Q: The target is FliS, a bacterial flagellar secretion chaperone, with this sequence: MVKTVYNYLENQVKNADPLDLVIMLYGKAIACLKISKNTIEAGLNTPEDVKKKAENLSKATEIIAYLQGSLNFEKGGEIAKNLNEVYQTLLNELLVANSRNDVQKIADSIEVLEKLKKTWEELKCQDQT

The starting binder is an antibody Fv: VH: EVQLQQSGAELVKPGASVKLSCTASGFTFTDYYMHWVKQRPEQGLEWIGRINPGDGDTRYDPKFQGKATITADTSSNSAYLQVSSLTSEDTAVYYCARGKSLPFIMDYWGQGTSVTVSS VL: DIQMTQTTSSLSASLGDRVTISCRASQDLIVFLNWYQQKPDGTVKLLIYYIEKLYSGVPSRFSGSGSGTDYSLTISNLEQEDVATYFCQQSLGPPWTFGGGTKLEIK

Co-folded model of the target and the binder:
């Protein structure tokens, strides 16, 4: 089972980009969400603030949608189905977060992405040794 | 203060239906999923399903599809579980629990409602 | 359905002990493993989510670990209030499922 998850992630990287690229895309999505969260927390005082918040949320959702679209359901089986639901949940939560300026929904999205990113980094480190 | 207050114990006959309630306070009811969990005596927990009170969307464990019905009433901040065609296997404590869609948890639980199916 | 197994149904330990409760899943949960505490009066509380993250207000003597299919809950420095049944639960895929529980008693 652990080997099956690793094999699936390795195949996803081969079809689109290396595992390092997946980890980097997570990092970029997280960074964008943090910018949007911080901009909301600062008060959205100008039209430029609203634009900054919306553009960074949009970029994060584009990255998450890309990761979702890169899933290989034939090779990934249940793992791909489960990850697809996680990514769909993130997209739905971030859509609501953008419309409501919901800082907590952004924070919850960052938390799961950071935990997943750490898991992928641990798998990469195991592979290198 | 987050609270989930469940309705009182039920003694019901086989073949009947029962409708259990769970009333929420201390949070915005439509912002959270409401889950229902069954615990038979001396046994583990079984997830029945959940409802999004904001849009009425439900999801069930297939084992409970057609057996259990989850509803919500936003005017009373209440979720409901109806269990139909009761048998002795439905004798259990039923919990409601609040959950977010992230991080996929049930962070506050009601006190439980005991249902006894007896002839 | 993802099957969750807690092979130890009950444990006895002394106050101050370090206790470890095991949980096994039928498939890799990635990060989506939670722990719940059910007190003898029936009160249920979330302890840990994402394998190791403490929920707000949970004492730091609780910790979680694991990866793949094998997970553990550890209670360091056992206290009287920790008398309870502990359940692991997966939230990776519906239907969400629980382990059978491990009842902890103090001798």
């Amino acid at each position: 089972m652990v080997k099956t998850v690793y094999n699936y992630l390795e195949n996803q990287v081969k079809n689109a980009d290396p595992l390092d690229l997946v980890i980097m895309l997570y990092g970029k999505a997280i960074a964008c969400l943090k910018i949007s969260k911080n901009t909301i927390e600062a008060g959205l005082n100008t039209p430029e603030d609203v634009k900054k918040k919306a553009e960074n949320l949009s970029k994060a959702t584009e990255i998450i949608a890309y990761l979702q679209g890169s899933l290989n359901f034939e090779k990934g089986g249940e793992i791909a189905k489960n990850l697809n639901e996680v990514y769909q949940t993130l997209l739905n939560e971030l859509l609501v977060a953008n419309s409501r300026n919901d800082v907590q929904k952004i924070a919850d999205s960052i938390e799961v992405l950071e935990k997943l990113k750490k898991t992928w980094e641990e798998l990469k480190c195991q592979d290198q040794t | 203060e987050v609270q989930l207050q469940q309705s009182g114990a039920e003694l019901v006959k086989p073949g009947a239906s029962v409708k259990l309630s769970c009333t929420a306070s201390g949070f915005t009811f439509t912002d959270y999923y409401m889950h229902w969990v069954k615990q038979r005596p001396e046994q583990g927990l079984e997830w029945i399903g959940r409802i999004n009170p904001g849009d009425g969307d439900t999801r069930y464990d297939p084992k409970f599809q057609g057996k259990a019905t989850i509803t919500a009433d936003t005017s009373s901040n209440s979720a409901y579980l109806q269990v139909s065609s009761l048998t002795s296997e439905d004798t259990a404590v039923y919990y409601c629990a609040r959950g977010k869609s992230l991080p996929f948890i049930m962070d506050y639980w009601g006190q439980g409602t005991s249902v006894t199916v007896s002839s | 359905d993802i099957q969750m197994t807690q092979t130890t149904s009950s444990l006895s330990a002394s106050l101050g002990d370090r206790v470890t409760i095991s949980c096994r899943a039928s498939q890799d949960l990635i990060v989506f493993l939670n722990w719940y505490q059910q007190k003898p009066d029936g009160t249920v509380k979330l302890l840990i989510y994402y394998i190791e993250k403490l929920y707000s207000g949970v004492p730091s003597r609780f910790s979680g670990s694991g990866s793949g299919t094998d997970y553990s809950l550890t209670i360091s420095n056992l206290e009287q209030e920790d008398v309870a049944t502990y359940f692991c639960q997966q939230s990776l895929g519906p239907p969400w499922t629980f382990g059978g529980g491990t009842k902890l008693e103090i001798k």

Where do the two meet?

A: On a helical face of FliS that mixes hydrophobic residues, such as L83, V86, L90, V112 and L116, with charged ones, such as E85, D108, E111 and K115. CDR-H3 and the VL loops supply most of the contacts. Every structure and outcome here comes from prediction, not from measurement. Binder residues are marked VH or VL, and numbering runs sequentially along each chain.

Q: The first trial is VL E52D, in CDR-L2, where the glutamate forms a salt bridge with FliS K115. Can this replacement be regarded as beneficial?

A: Yes, it is predicted to be beneficial, and the variant becomes the incumbent, the design on which further edits are made. Aspartate keeps the bridge to K115. Its shorter side chain may hold the charge in place with less flexibility, though the contacts alone do not explain the gain.

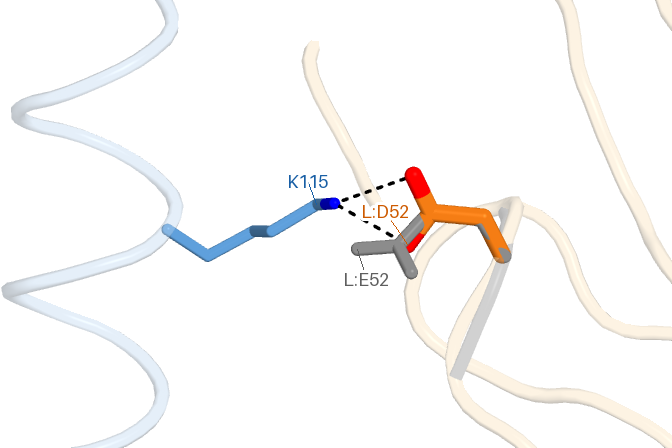
VL E52D beside FliS K115, with the old side chain in gray, the new one in orange and the target residue in blue. In every panel, a dashed line is a polar contact in that particular model; the text goes by what most predictions agree on, which may be fewer bonds.

Q: VH L102, in CDR-H3, rests against FliS T89, L90, D108 and V112. With VH L102P, would the binder hold the target more firmly?

A: No, far less firmly in the prediction, so leucine stays. Proline still reaches L90 and D108 but loses T89 and V112. Its compact ring probably fills this space less well, and it may also constrain the loop's backbone.

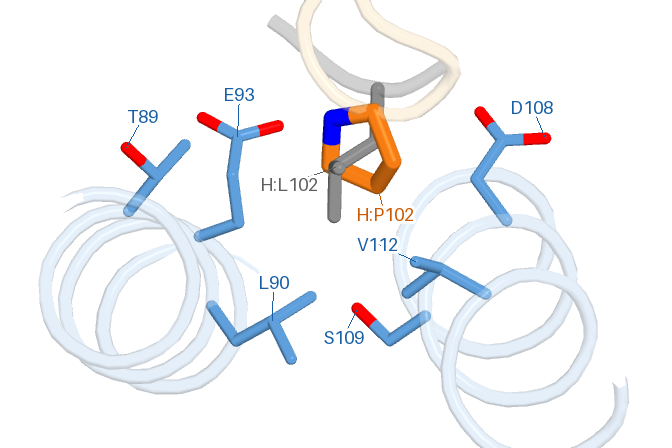
VH L102P with FliS T89, L90, E93, D108, S109 and V112.

Q: In CDR-L1, VL V31 touches FliS K115 and L116, while VL F32 lies against FliS V86, V112 and L116. Do VL V31G and VL F32Y together damage the interface?

A: Yes, predicted binding suffers greatly, and the incumbent stands. The variant cannot be placed reliably on FliS, so its contacts are unknown. Glycine removes a hydrophobic side chain, and tyrosine brings a hydroxyl to a nonpolar patch. Either could be responsible.

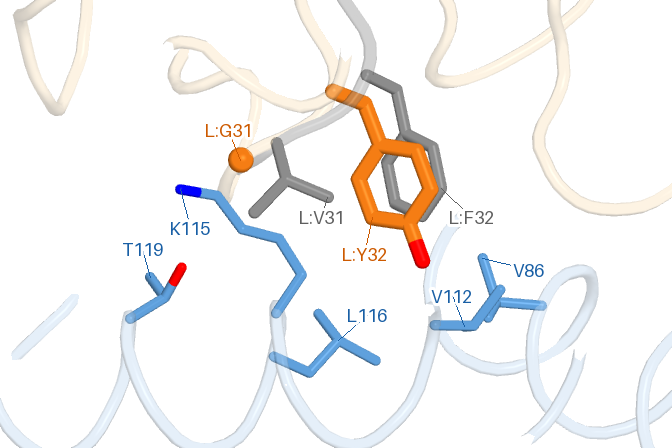
VL V31G and VL F32Y with FliS V86, V112, K115, L116 and T119.

Q: VH F104, in CDR-H3, contacts FliS V86 and T89. VL Y50, in CDR-L2, lies across FliS E111, V112 and K115, with a backbone hydrogen bond to K115. Would VH F104Y plus VL Y50T be worth keeping?

A: No, computed binding declines sharply. VH Y104 touches and hydrogen-bonds to FliS T89 but loses V86. VL T50 keeps its contact and backbone bond with FliS K115 but gives up E111 and V112. A small threonine probably cannot cover what the aromatic ring does, although the trial does not separate the two replacements.

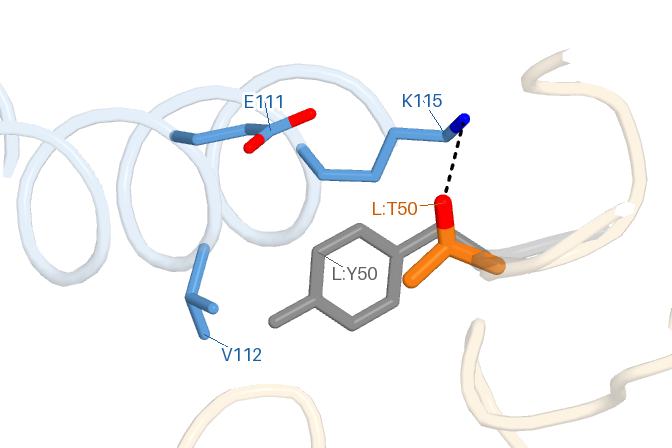
VL Y50T with FliS E111, V112 and K115.

Q: VH K100, in CDR-H3, forms a salt bridge with FliS D108, and VL L92, in CDR-L3, touches FliS N82. Does a variant with VH K100R and VL L92T outperform the incumbent?

A: Yes, it is predicted to outperform, and both replacements carry forward. The arginine keeps the bridge and also leans against FliS Q104 and D108. The threonine still touches N82, and VL D28 picks up FliS I79. Arginine's broad guanidinium group may add useful surface while preserving the charge pair, but neither replacement can be credited alone.

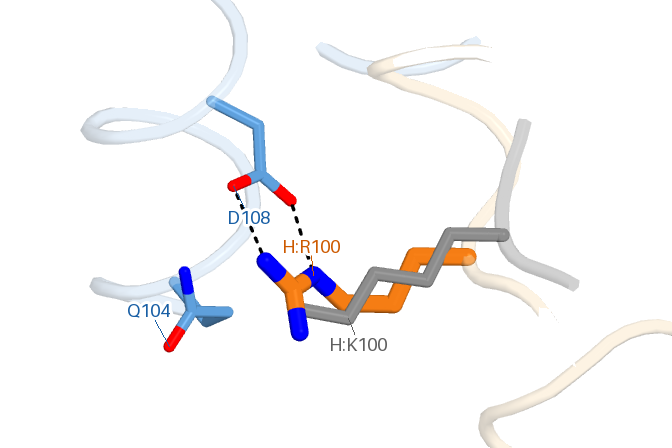
VH K100R with FliS Q104 and D108.

Q: Now VH R100 engages FliS Q104 and D108, and VH F104 touches FliS T89. Does combining VH R100L with VH F104M help or hurt?

A: It hurts modelled binding badly, and neither is kept. The leucine makes no lasting contact with the target, and the methionine meets FliS V86 instead of T89. Losing the positive charge opposite D108 is a plausible cause, and losing the aromatic ring may add to it.

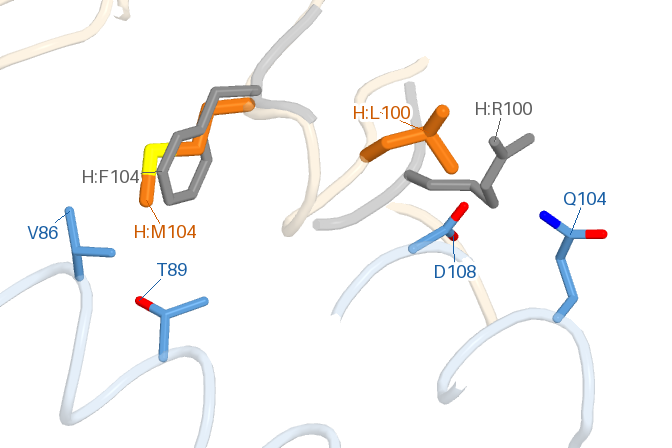
VH R100L and VH F104M with FliS V86, T89, Q104 and D108.

Q: VL D52 has its salt bridge to FliS K115. Can VL D52H be regarded as beneficial for engaging the target?

A: No, it is predicted to be detrimental, so aspartate remains. Histidine makes a hydrogen bond to K115 in place of the salt bridge. A mostly neutral ring is probably a poorer partner for lysine than a negative carboxylate.

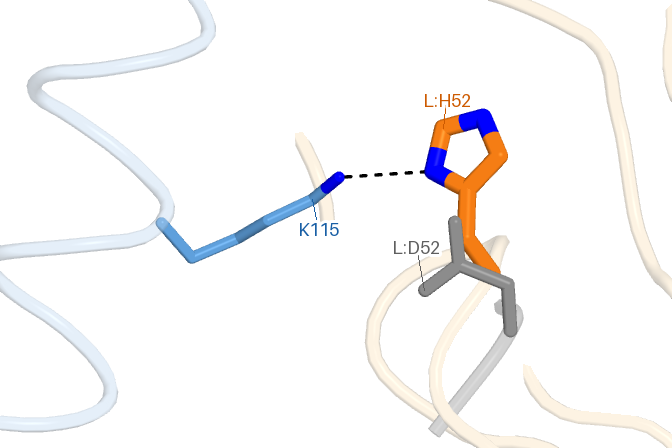
VL D52H beside FliS K115.

Q: VH R100 bridges to FliS D108 and touches Q104, while VL V31 sits against FliS K115 and L116. With VH R100Y and VL V31D, would the binder hold on more firmly?

A: No, it is expected to hold far less firmly, and the incumbent is unchanged. No trustworthy arrangement of the complex emerges, so any explanation rests on chemistry. Tyrosine cannot form the salt bridge, and aspartate, although it might pair with K115, would put a charge beside the hydrophobic L116.

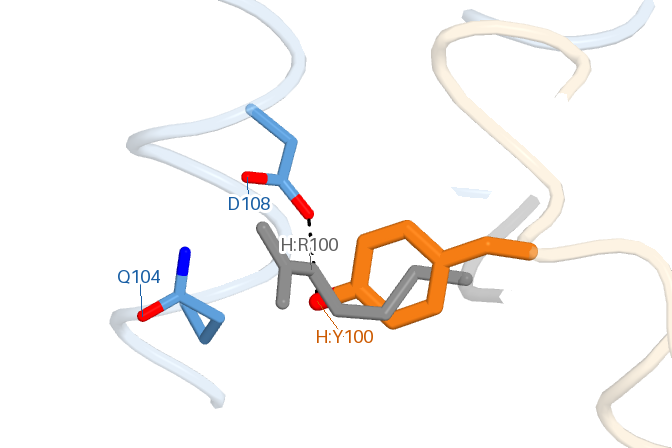
VH R100Y with FliS Q104 and D108.

Q: The next trial pairs VH G99R with VH L102P in CDR-H3. The glycine has no stable target contact, and the leucine touches FliS T89, L90, D108 and V112. Does the pair damage the interface?

A: Yes, computed binding suffers heavily, and the pair is dropped. VH R99 finds no steady partner, and the proline loses T89 while retaining the rest. VL V31 gains FliS T119, but VH R100 no longer nestles against FliS Q104 and D108, and VH S101 leaves FliS E93. This suggests a disturbed loop, consistent with proline's poor result alone, though the added arginine may contribute.

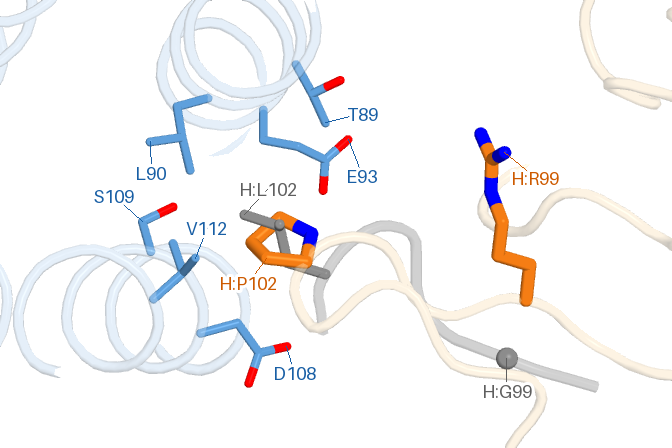
VH G99R and VH L102P with FliS T89, L90, E93, D108, S109 and V112.

Q: VH F104 touches FliS T89, and VL D52 pairs with FliS K115. If VH F104L and VL D52E were adopted, would they be worth keeping?

A: No, predicted binding declines with them. The glutamate keeps the salt bridge, but the leucine has no consistent contact with FliS. VH R100 also fits less closely against FliS D108, while VL V31 gains FliS T119 and VL T69 gains FliS M1. Undoing the first trial's replacement probably costs something, and the lost T89 contact may too.

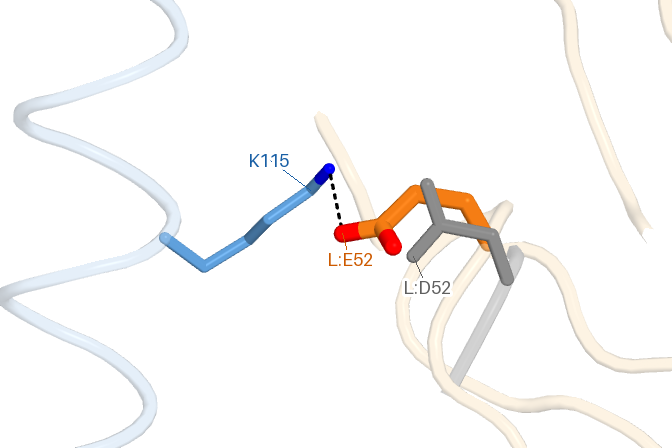
VL D52E beside FliS K115.

Q: VL Y49, a framework residue, lies against FliS E111 and hydrogen-bonds to it, and VL D52 bridges to FliS K115. Does the variant with VL Y49H and VL D52S outperform the incumbent?

A: No, it underperforms in the prediction and is set aside. Neither new residue keeps a steady hold on the target. VL Y50 also loses its backbone bond to FliS K115, VL V31 loses FliS L116, and VH R100 sits less snugly against FliS D108. Histidine may be too short to reach E111, and serine lacks the charge that suits K115.

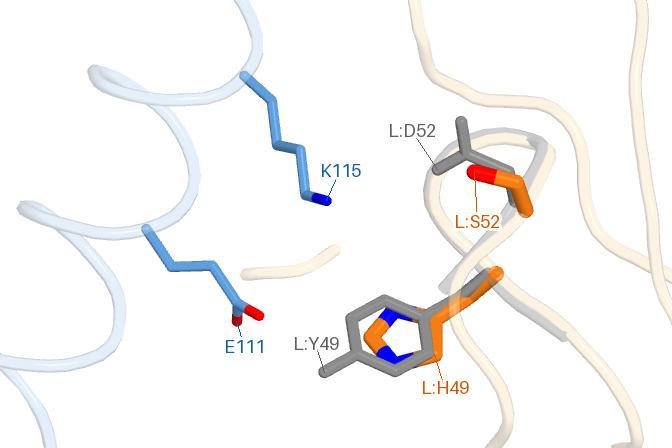
VL Y49H and VL D52S with FliS E111 and K115.

Q: In CDR-L3, VL T92 touches FliS N82, while VL P95 has no regular contact with the target. Do VL T92F and VL P95V help or hurt?

A: They help predicted binding, and both enter the incumbent. The phenylalanine spreads over FliS I79, N82, L83 and V86, while VL D28 gives up I79 and VL I30 gives up L83. The valine, like the proline, has no steady target partner. A large ring covering this mostly hydrophobic patch is a plausible reason, but removing the proline could also change the loop's shape.

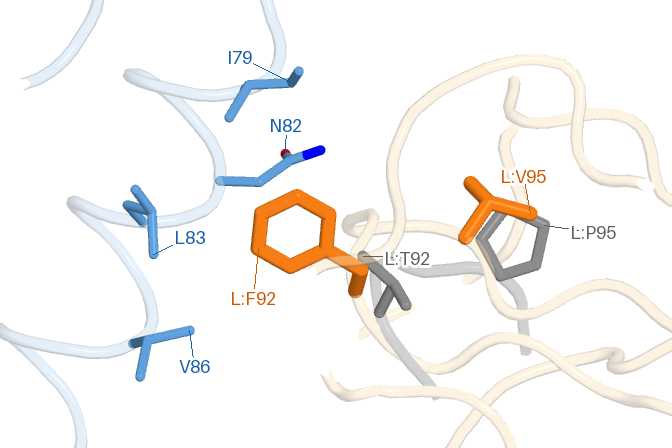
VL T92F and VL P95V with FliS I79, N82, L83 and V86.

Q: VL F32 now rests on FliS V86 and V112, and VL D52 still pairs with FliS K115. Can VL F32R with VL D52Y be regarded as beneficial?

A: No, the pair is predicted to be strongly detrimental and is not kept. The modelled complex is too uncertain to read contacts from. Arginine would bring charge to a hydrophobic surface, and tyrosine would remove the charge facing K115, so both are plausible causes.

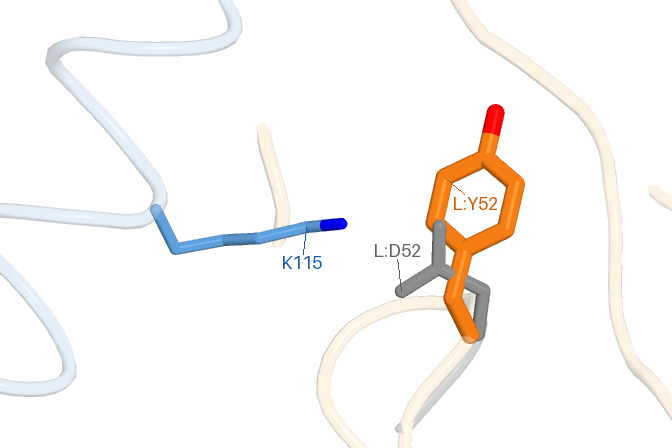
VL D52Y beside FliS K115, with the variant laid onto the earlier design's pose.

Q: VL Y49 touches and hydrogen-bonds to FliS E111. With VL Y49R, would the binder hold the target more firmly?

A: No, about as firmly as before in the prediction, so tyrosine stays. Arginine forms a salt bridge with E111, while VL K53 loses its close fit against that glutamate. VH F104 gains FliS V86, and VL F32 gains FliS L116. The variant seems to trade one adequate way of engaging E111 for another, so a new salt bridge need not be a gain.

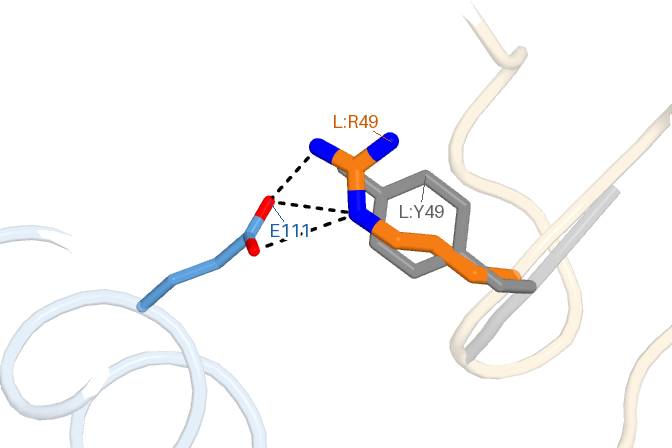
VL Y49R beside FliS E111.

Q: VL Y50 covers FliS E111, V112 and K115, with its backbone bond to K115. Can you tell me whether VL Y50E damages the interface?

A: Yes, binding is expected to suffer greatly, and the incumbent stays. Glutamate retains the contact and backbone bond with K115, but it loses V112 and sets a negative charge near E111. VL Y49 no longer lies against E111, nor VH L102 against FliS D108. New contacts from VH F104, VL I30 and VL F32, to FliS V86, V5 and L116 respectively, do not compensate. Charge repulsion and the missing ring probably both matter, and the latter fits the earlier trial containing VL Y50T.

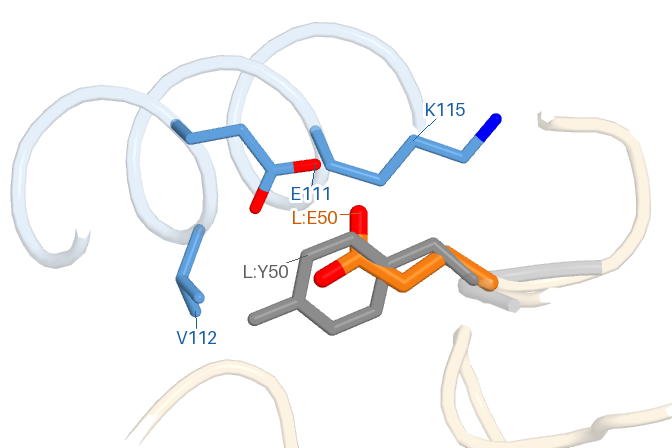
VL Y50E with FliS E111, V112 and K115.

Q: Which design is best overall?

A: The one carrying VH K100R, VL E52D, VL L92F and VL P95V relative to the start. It is predicted to bind far better than the starting design, and its interface is modelled with confidence. Its sequence is: VH: EVQLQQSGAELVKPGASVKLSCTASGFTFTDYYMHWVKQRPEQGLEWIGRINPGDGDTRYDPKFQGKATITADTSSNSAYLQVSSLTSEDTAVYYCARGRSLPFIMDYWGQGTSVTVSS VL: DIQMTQTTSSLSASLGDRVTISCRASQDLIVFLNWYQQKPDGTVKLLIYYIDKLYSGVPSRFSGSGSGTDYSLTISNLEQEDVATYFCQQSFGPVWTFGGGTKLEIK

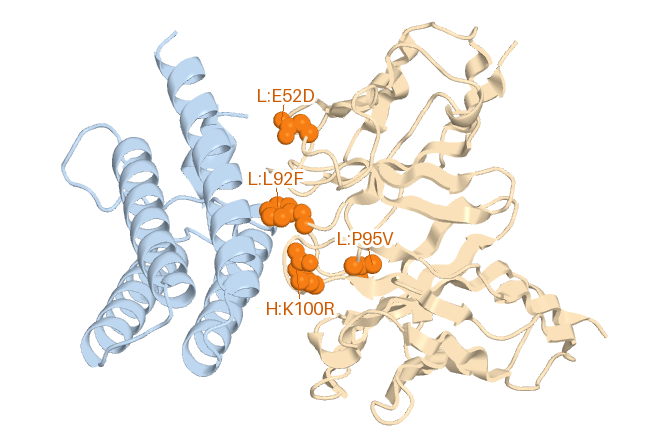
The whole final complex, with FliS in pale blue, the binder in pale orange and the side chains that differ from the start as orange spheres.

Q: What does FliS want from a binder?

A: The predictions favor substantial hydrophobic or aromatic side chains against its helices. The clearest cases are VH L102, on FliS T89, L90, D108 and V112, and VL Y50, across FliS E111, V112 and K115. Paired replacements give less direct support for VL F92 on the patch around FliS I79 and L83, VL F32 on FliS V86 and V112, VL V31 beside FliS L116, and VH F104 on FliS T89.

Around these, the predictions favor complementary charges: a positive residue at VH 100 facing FliS D108, arginine in the best design, and aspartate at VL 52 facing FliS K115. VH R59 and VL K53 bridge to FliS E85 and E111 respectively, though no trial varies them, and VL 49 can meet E111 with either tyrosine or arginine. The changes to avoid are proline at VH 102, an acid at VL 50, loss of the charges facing FliS D108 and K115, and probably small or polar substitutes at VL 31 and VL 32.